# Reading a nanobody interface on the cyanobacterial WGR domain-containing protein

The target is the WGR domain-containing protein from Cyanophyceae.

Target sequence: MGRIAYQFKLWKSAEWRRGERVYWCEVKQDLFGSWVVLRHWRGVKSGKWGMKETVCESYADAETLFEVVAKRREKRNYVRVEG

Starting nanobody, numbered sequentially along the chain: QVQLQESGGGLVQAGGSLRLSCAASGTTFGFPIEGWYRQAPGKQREWVAGIDSDGYPSYADFVKGRFTISRDNAKNTVFLQMNSLKPEDTAVYYCNRRRPGSRTLPDPWGKGTQVTVSS

The two are predicted to dock like this:
Amino acid sequence: MGRIAYQFKLWKSAEWRRGERVYWCEVKQDLFGSWVVLRHWRGVKSGKWGMKETVCESYADAETLFEVVAKRREKRNYVRVEG
Amino acid sequence: QVQLQESGGGLVQAGGSLRLSCAASGTTFGFPIEGWYRQAPGKQREWVAGIDSDGYPSYADFVKGRFTISRDNAKNTVFLQMNSLKPEDTAVYYCNRRRPGSRTLPDPWGKGTQVTVSS
């Protein structure tokens, strides 16, 4: 457990909105040091939400997935509001 | 700092029920999402259920109404009521709390509690 090197400066996140819809995506390391992409979405008015975690083999893979997510949000008319 | 402790696991026959608890110690703020995950031997960790800061629950499709997540804010504890258990629900169940966008520490996880469902 004490051998995990957390590279916090590489962690990133972004938030997108479209009307009442909110979408978050993060690149970070989990408790075991694995790179993960966390996705979370919500309808603010309805309260319905979901999430997805993807364990990646490397930071490069995680960052690639993050950029795919970001491009998809823009194509779906979401506006990046943070990150 | 937040420390999470799961309890309530055990051995139960198919069709039975268990209630898992996840007690948190430390700060009670800043984690808008609390959730349960499970991992069976040789399988990937998978999300089971979550509850947000407004108390809205969300469930994975395989739950199909069998599990209910709830929260007691006064006790800083999240529960997972599991009914109609099947052998395929056998796994170690972990709770966690998530703070989207945090860059200071990994999201906290409990150590897990074993659930074993026999046929």
């Amino acid at each position: 457990m004490g051998r995990i090197a957390y590279q916090f400066k590489l962690w990133k996140s972004a938030e997108w909105r479209r009307g009442e819809r909110v979408y978050w995506c993060e690149v970070k390391q989990d408790l075991f040091g694995s790179w993960v992409v966390l996705r979370h979405w919500r309808g603010v008015k309805s309260g319905k939400w979901g999430m997805k975690e993807t364990v990646c083999e490397s930071y490069a893979d995680a960052e690639t997935l993050f950029e795919v997510v970001a491009k998809r949000r823009e194509k779906r008319n979401y506006v990046r509001v943070e990150g | 700092q937040v420390q999470l402790q799961e309890s309530g696991g055990g051995l139960v026959q198919a069709g039975g029920s268990l209630r898992l608890s996840c007690a948190a110690s430390g700060t009670t703020f800043g984690f808008p999402i609390e959730g349960w995950y499970r991992q069976a031997p040789g399988k990937q960790r998978e999300w089971v259920a979550g509850i947000d800061s407004d108390g809205y629950p969300s469930y994975a499709d395989f739950v199909k109404g069998r599990f209910t997540i709830s929260r007691d804010n006064a006790k800083n504890t999240v529960f997972l009521q599991m009914n109609s258990l099947k052998p395929e629900d056998t796994a170690v169940y972990y709770c966690n709390r998530r703070r989207p966008g945090s860059r200071t520490l990994p999201d906290p996880w409990g150590k897990g509690t074993q659930v074993t469902v026999s046929s």

Every structure and every binding outcome described here is computed; none has been measured.

1. Can I order P57D, a swap in the nanobody's second binding loop (CDR2), without worrying about losing binding? Prediction: Yes, binding should hold steady, and the reference stays as it was. Before and after the swap, residue 57 only grazes the target's W49. The nearby D52 of the binder gives up its packing against the target's R42. Position 57 probably sits too far out for its new charge to matter much.

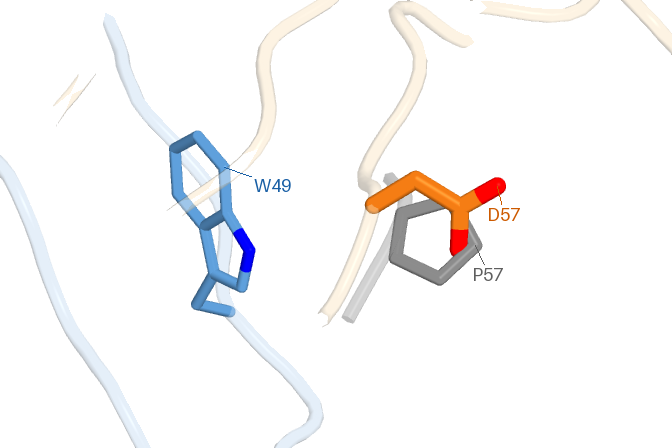
Close-up of P57D beside the target's W49, with the old side chain gray, the new one orange and the target blue. The close-ups each come from a single predicted structure, whose polar contacts are dashed; the text follows the consensus of the predictions, so the two can differ.

2. Is binding lost with R98S/S102H, two swaps in the third binding loop (CDR3)? Prediction: Yes, binding declines, and by a large margin, so the reference is kept. In the reference, R98 packs against the target's L38 and M51 and forms a salt bridge with its E53, while S102 lies loosely near W11, E26 and K28. The variant yields no trustworthy pose, so its own contacts can't be read. Serine is short and uncharged, so S98 presumably cannot replace the salt bridge, though the share owed to S102H is unknown.

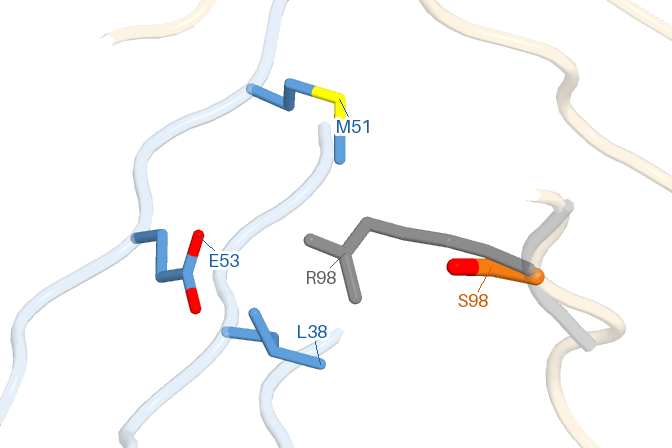
R98S laid onto the earlier design's pose, near the target's L38, M51 and E53.

3. Is the I51F/D52S variant, changed at two neighbouring CDR2 positions, a stronger binder than the reference? Prediction: No, it is far weaker, and the reference doesn't change. D52 packs on the target's R42 and W49 and pairs its negative charge with R42; I51 makes only slight contact with W49. The model can't place the variant reliably. A likely factor is that S52 has no charge to offer R42, but the larger F51 arrives at the same time and could also contribute.

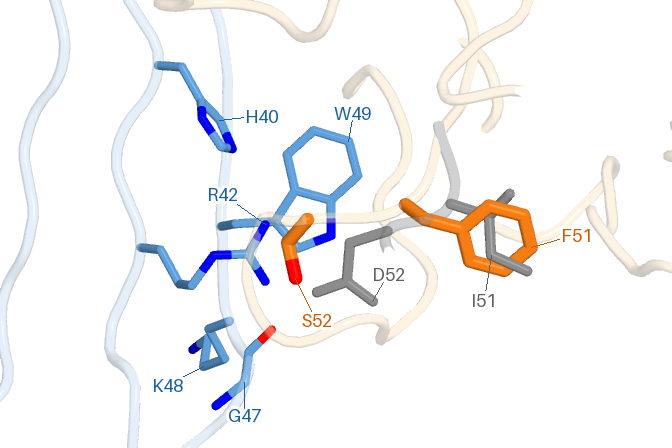
I51F and D52S laid onto the earlier design's pose, near the target's R42 and W49.

4. Characterise the binding outcome of P32I/I33N, a pair of swaps in the first binding loop (CDR1). Prediction: Improved binding, so both swaps are carried forward into a new reference. P32 has no steady contact with the target, whereas I32 packs on its W24. At 33, isoleucine touches the target's H40 and W49, and asparagine keeps only W49. The binder's R103 adds a hydrogen bond to the backbone of K9, and D52 loses its packing on R42. The apolar I32 against an aromatic ring plausibly helps, but the two swaps are not separated.

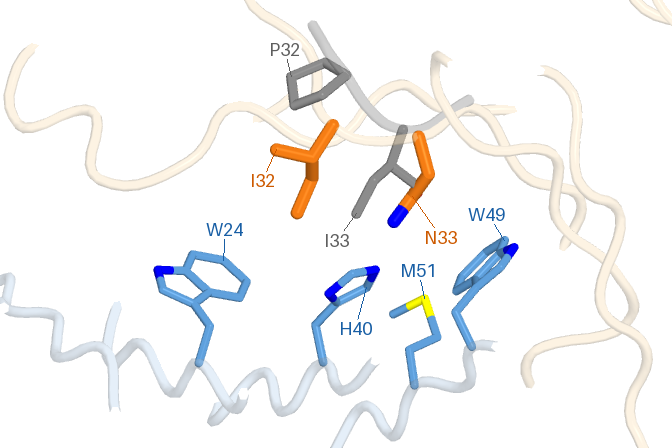
Close-up of P32I and I33N, near the target's W24, H40 and W49.

5. Can I order N33M/R103L, one swap in CDR1 and one in CDR3, without worrying about losing binding? Prediction: No, binding likely drops, and the reference remains in place. M33 packs on the target's H40 as well as W49, and L103 packs on W11 and K12. What disappears is the pair of hydrogen bonds from R103's side chain to the backbone of K9 and W11. S102 gains a backbone hydrogen bond to K28. Leucine's side chain cannot hydrogen-bond, which may explain the drop if the added packing doesn't compensate.

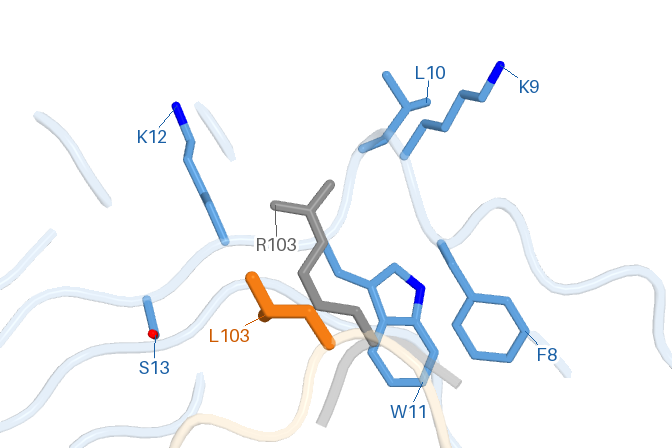
Close-up of R103L, near the target's K9, W11 and K12.

6. Is binding lost with P57S/D107E, which joins a CDR2 swap to one in CDR3? Prediction: Yes, binding declines steeply, and the reference is retained. D107 forms a salt bridge with the target's K28, while P57 has only a marginal contact with W49. No dependable pose emerges for the variant. Glutamate keeps the negative charge but is longer, so a poor fit near K28 is one possible reason; the contribution of P57S can't be ruled out.

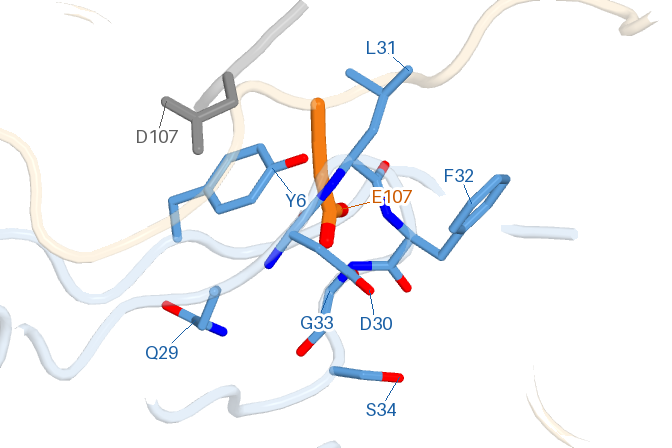
D107E laid onto the earlier design's pose, near the target's D30, L31 and F32.

7. Is the P100Q/R103P variant, with both swaps in CDR3, a stronger binder than the reference? Prediction: No, it is much weaker, and the reference carries on unchanged. Q100 does gain packing on the target's W24, where P100 was only nearby. P103, however, merely brushes F8 and W11, and the hydrogen bonds from R103 to the backbone of K9 and W11 are gone. Proline's side chain cannot make such bonds, a probable cause of at least part of the loss.

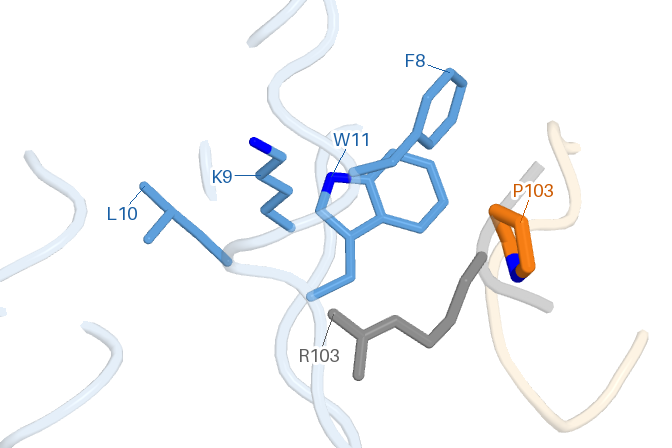
Close-up of R103P, near the target's F8, K9 and W11.

8. Characterise the binding outcome of I32Y/Y56I, pairing a CDR1 swap with one in CDR2. Prediction: Severely impaired binding, so the reference keeps I32 and Y56. There, I32 packs on the target's W24, and Y56 packs on G47 while its backbone hydrogen-bonds to W49. The variant has no reliable pose, leaving its contacts unknown. Tyrosine is bulkier and more polar than isoleucine and may suit the spot by W24 less well, but the pairing leaves open which swap is responsible.

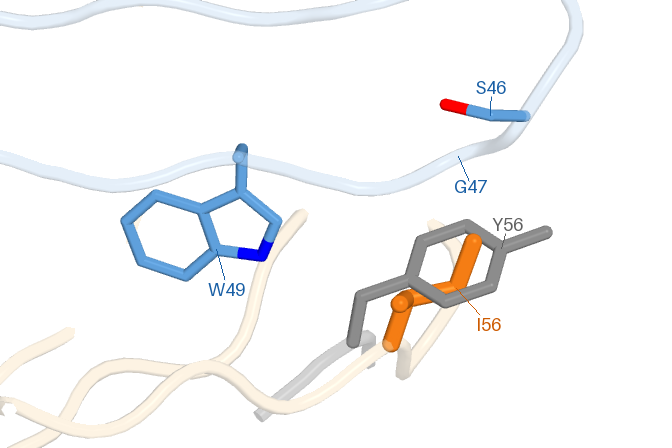
Close-up of Y56I, near the target's S46, G47 and W49.

9. Can I order S58G, a single CDR2 swap, without worrying about losing binding? Prediction: No, binding likely drops a long way, and the reference stands. S58 packs on the target's W49 and its side chain hydrogen-bonds to that residue's backbone; G58 scarcely reaches it. Elsewhere, the binder's R45 loses salt bridges with D30 and E53, and D52 loses its packing on W49. New contacts from W47 to G50, L105 to Y6 and S102 to K28 evidently don't make up for this. Glycine has no side chain with which to replace serine's bond, a likely root of the loss.

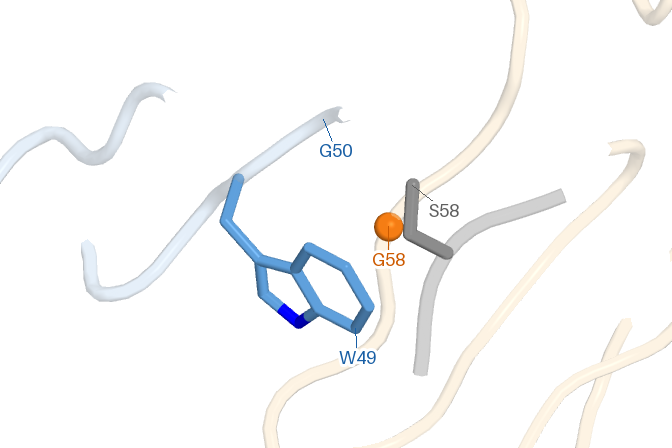
Close-up of S58G, near the target's W49 and G50.

10. Is binding lost with Y56I/G101M, a CDR2 swap combined with one in CDR3? Prediction: No, it's gained, and both swaps enter the new reference. I56 keeps the packing on the target's G47 and the backbone hydrogen bond to W49, and adds packing on W49. G101 had a backbone hydrogen bond to E26; M101 instead packs on W11, K12, S13 and E26. The binder's Y94 also reaches F32. Methionine's long, apolar side chain probably supplies surface that glycine lacks, though the gain belongs to the pair.

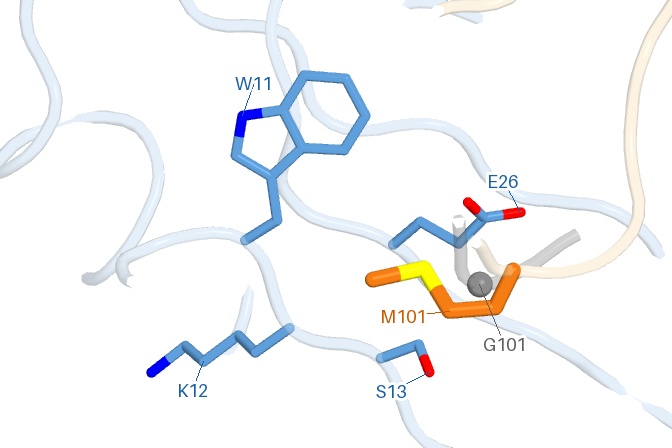
Close-up of G101M, near the target's W11, K12, S13 and E26.

11. Is the F31A variant, altered once in CDR1, a stronger binder than the reference? Prediction: No, it is weaker, and F31 stays in the reference. Neither F31 nor A31 has a steady contact with the target. The one recorded change is remote: the binder's Y94 no longer packs on the target's F32. The effect therefore seems indirect, and the contacts don't explain it fully.

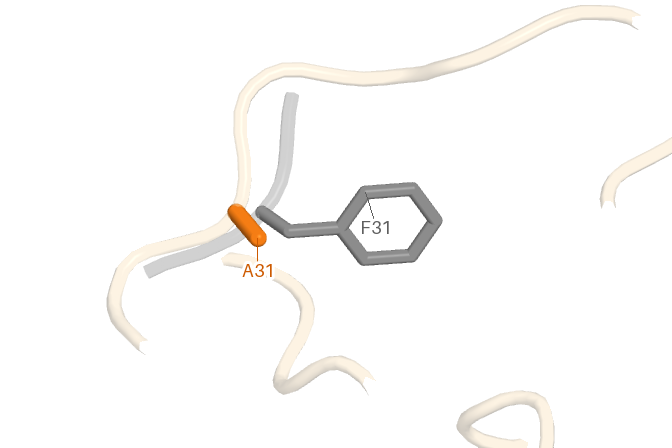
Close-up of F31A, with no target residue close enough to be drawn.

12. Characterise the binding outcome of D52E/R103Y, with one swap in CDR2 and the other in CDR3. Prediction: Badly impaired binding, so neither swap is adopted. In the reference, D52 packs on the target's W49, and R103's side chain hydrogen-bonds to the backbone of K9 and W11. The variant can't be placed with confidence. E52 retains the charge, so its extra length may be the difficulty, but Y103 could equally be to blame.

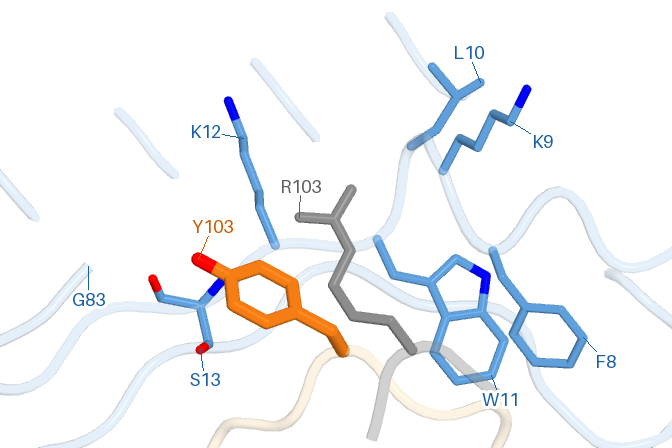
R103Y laid onto the earlier design's pose, near the target's K9, W11 and K12.

13. Can I order S58V/P106F, which changes CDR2 and CDR3 together, without worrying about losing binding? Prediction: No, binding likely drops heavily, and the reference is untouched. S58 packs on the target's W49 and hydrogen-bonds to its backbone, while P106 packs on Y6 and F8. No firm pose is available for the variant. Valine's side chain cannot hydrogen-bond, which may contribute; the effect of the much larger F106 isn't isolated.

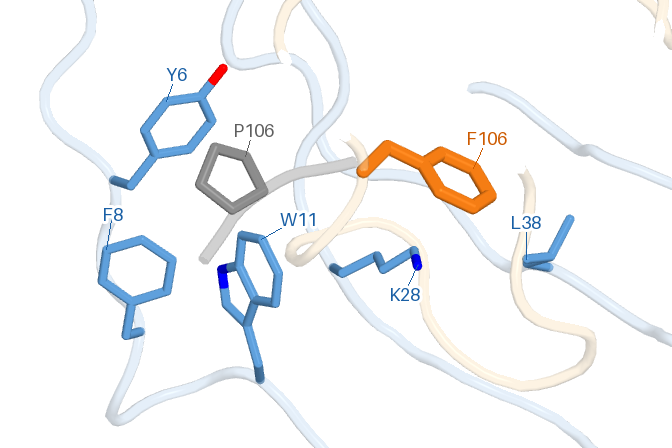
P106F laid onto the earlier design's pose, near the target's Y6 and F8.

14. Is binding lost with G50E/D52Q, two swaps in CDR2? Prediction: Yes, binding declines sharply, and the reference holds. G50 lies at the margin of the target's W49, and D52 packs on that same residue. The variant's placement is too uncertain to interpret. E50 puts a bulky, charged side chain where there was none, a plausible source of trouble, though Q52 may share in it.

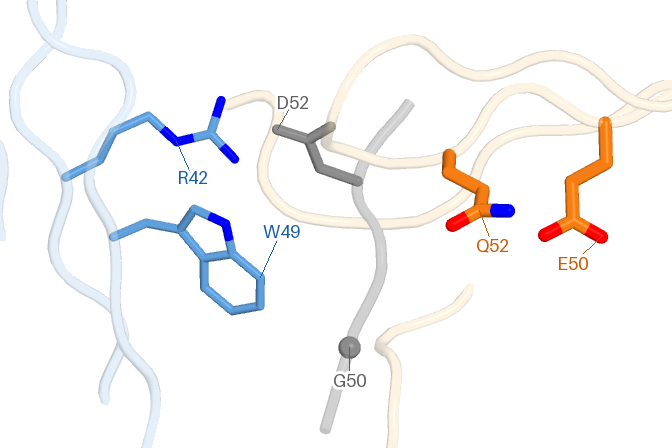
Close-up of G50E and D52Q, near the target's R42 and W49.

15. Is the P100L variant, a single CDR3 swap, a stronger binder than the reference? Prediction: Yes, stronger, and L100 is carried forward into the new reference. P100 has no steady contact with the target, while L100 packs on its W24. The neighbouring M101 also gains packing on A14 and E82 and a backbone hydrogen bond to E26. Leucine's apolar side chain probably suits the aromatic face of W24.

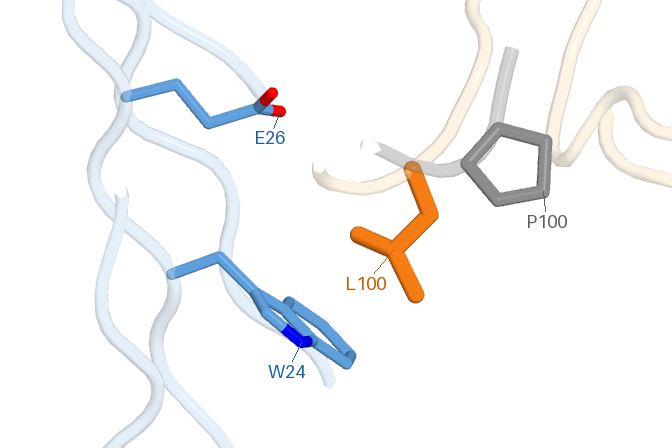
Close-up of P100L, near the target's W24 and E26.

16. Characterise the binding outcome of L105K, another single CDR3 swap. Prediction: Severely impaired binding, so L105 remains. L105 sits lightly against the target's F8 and W11, whereas K105 packs on Y6. R103 gains a hydrogen bond to the backbone of F8, and P106 gains packing on D30 and L31. Against that, the binder's R45 loses its salt bridge with D30, and Y37 its packing on E53. A charged lysine is probably less at home than leucine in this largely aromatic area.

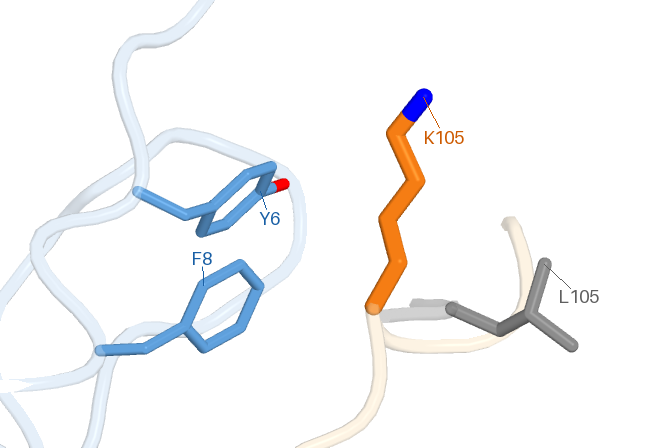
Close-up of L105K, with the old binder laid onto the new pose, near the target's Y6 and F8.

The best design is therefore the start plus P32I/I33N, Y56I/G101M and P100L, and it is predicted to bind far better than the start.

Final nanobody: QVQLQESGGGLVQAGGSLRLSCAASGTTFGFINEGWYRQAPGKQREWVAGIDSDGIPSYADFVKGRFTISRDNAKNTVFLQMNSLKPEDTAVYYCNRRRLMSRTLPDPWGKGTQVTVSS

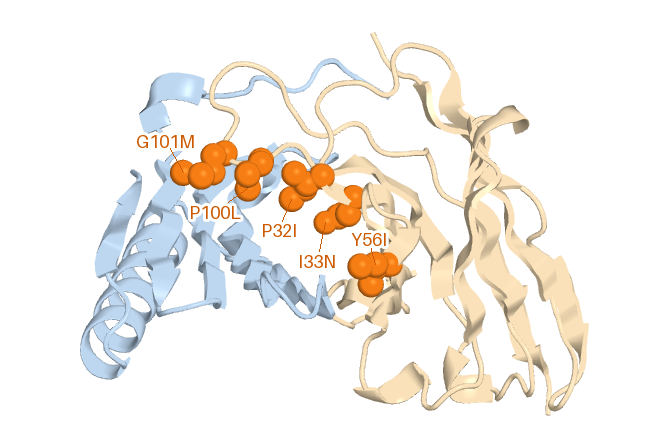
The whole final complex, with the target pale blue, the binder pale orange and the side chains that differ from the start shown as orange spheres.

What does this target want from a binder? The predictions favor apolar side chains near its W24: L100 is supported by a swap made alone, I32 only as part of a pair. M101 spreads over S13, A14, W24 and E26, and I56 covers G47 and W49, but these two arrived together and share their credit.

Around W49, S58 looks important for its small, hydrogen-bonding side chain, since glycine alone is predicted to cost a great deal. D52 seems best left as aspartate: serine, glutamate and glutamine all accompany large predicted losses, though always beside another swap. The same caution applies to R98, which pairs with E53, to D107, which pairs with K28, and to R103, whose leucine, proline and tyrosine replacements all fare worse in company.

Keep L105 apolar, and keep F31 even though it doesn't touch the target. Position 57 tolerates aspartate, but that says little about other residues there. Above all, avoid trading a charge pair or hydrogen bond for packing alone, and don't assume that a new contact means a predicted gain: Q100 reaches W24 in a variant that is still expected to bind far less well.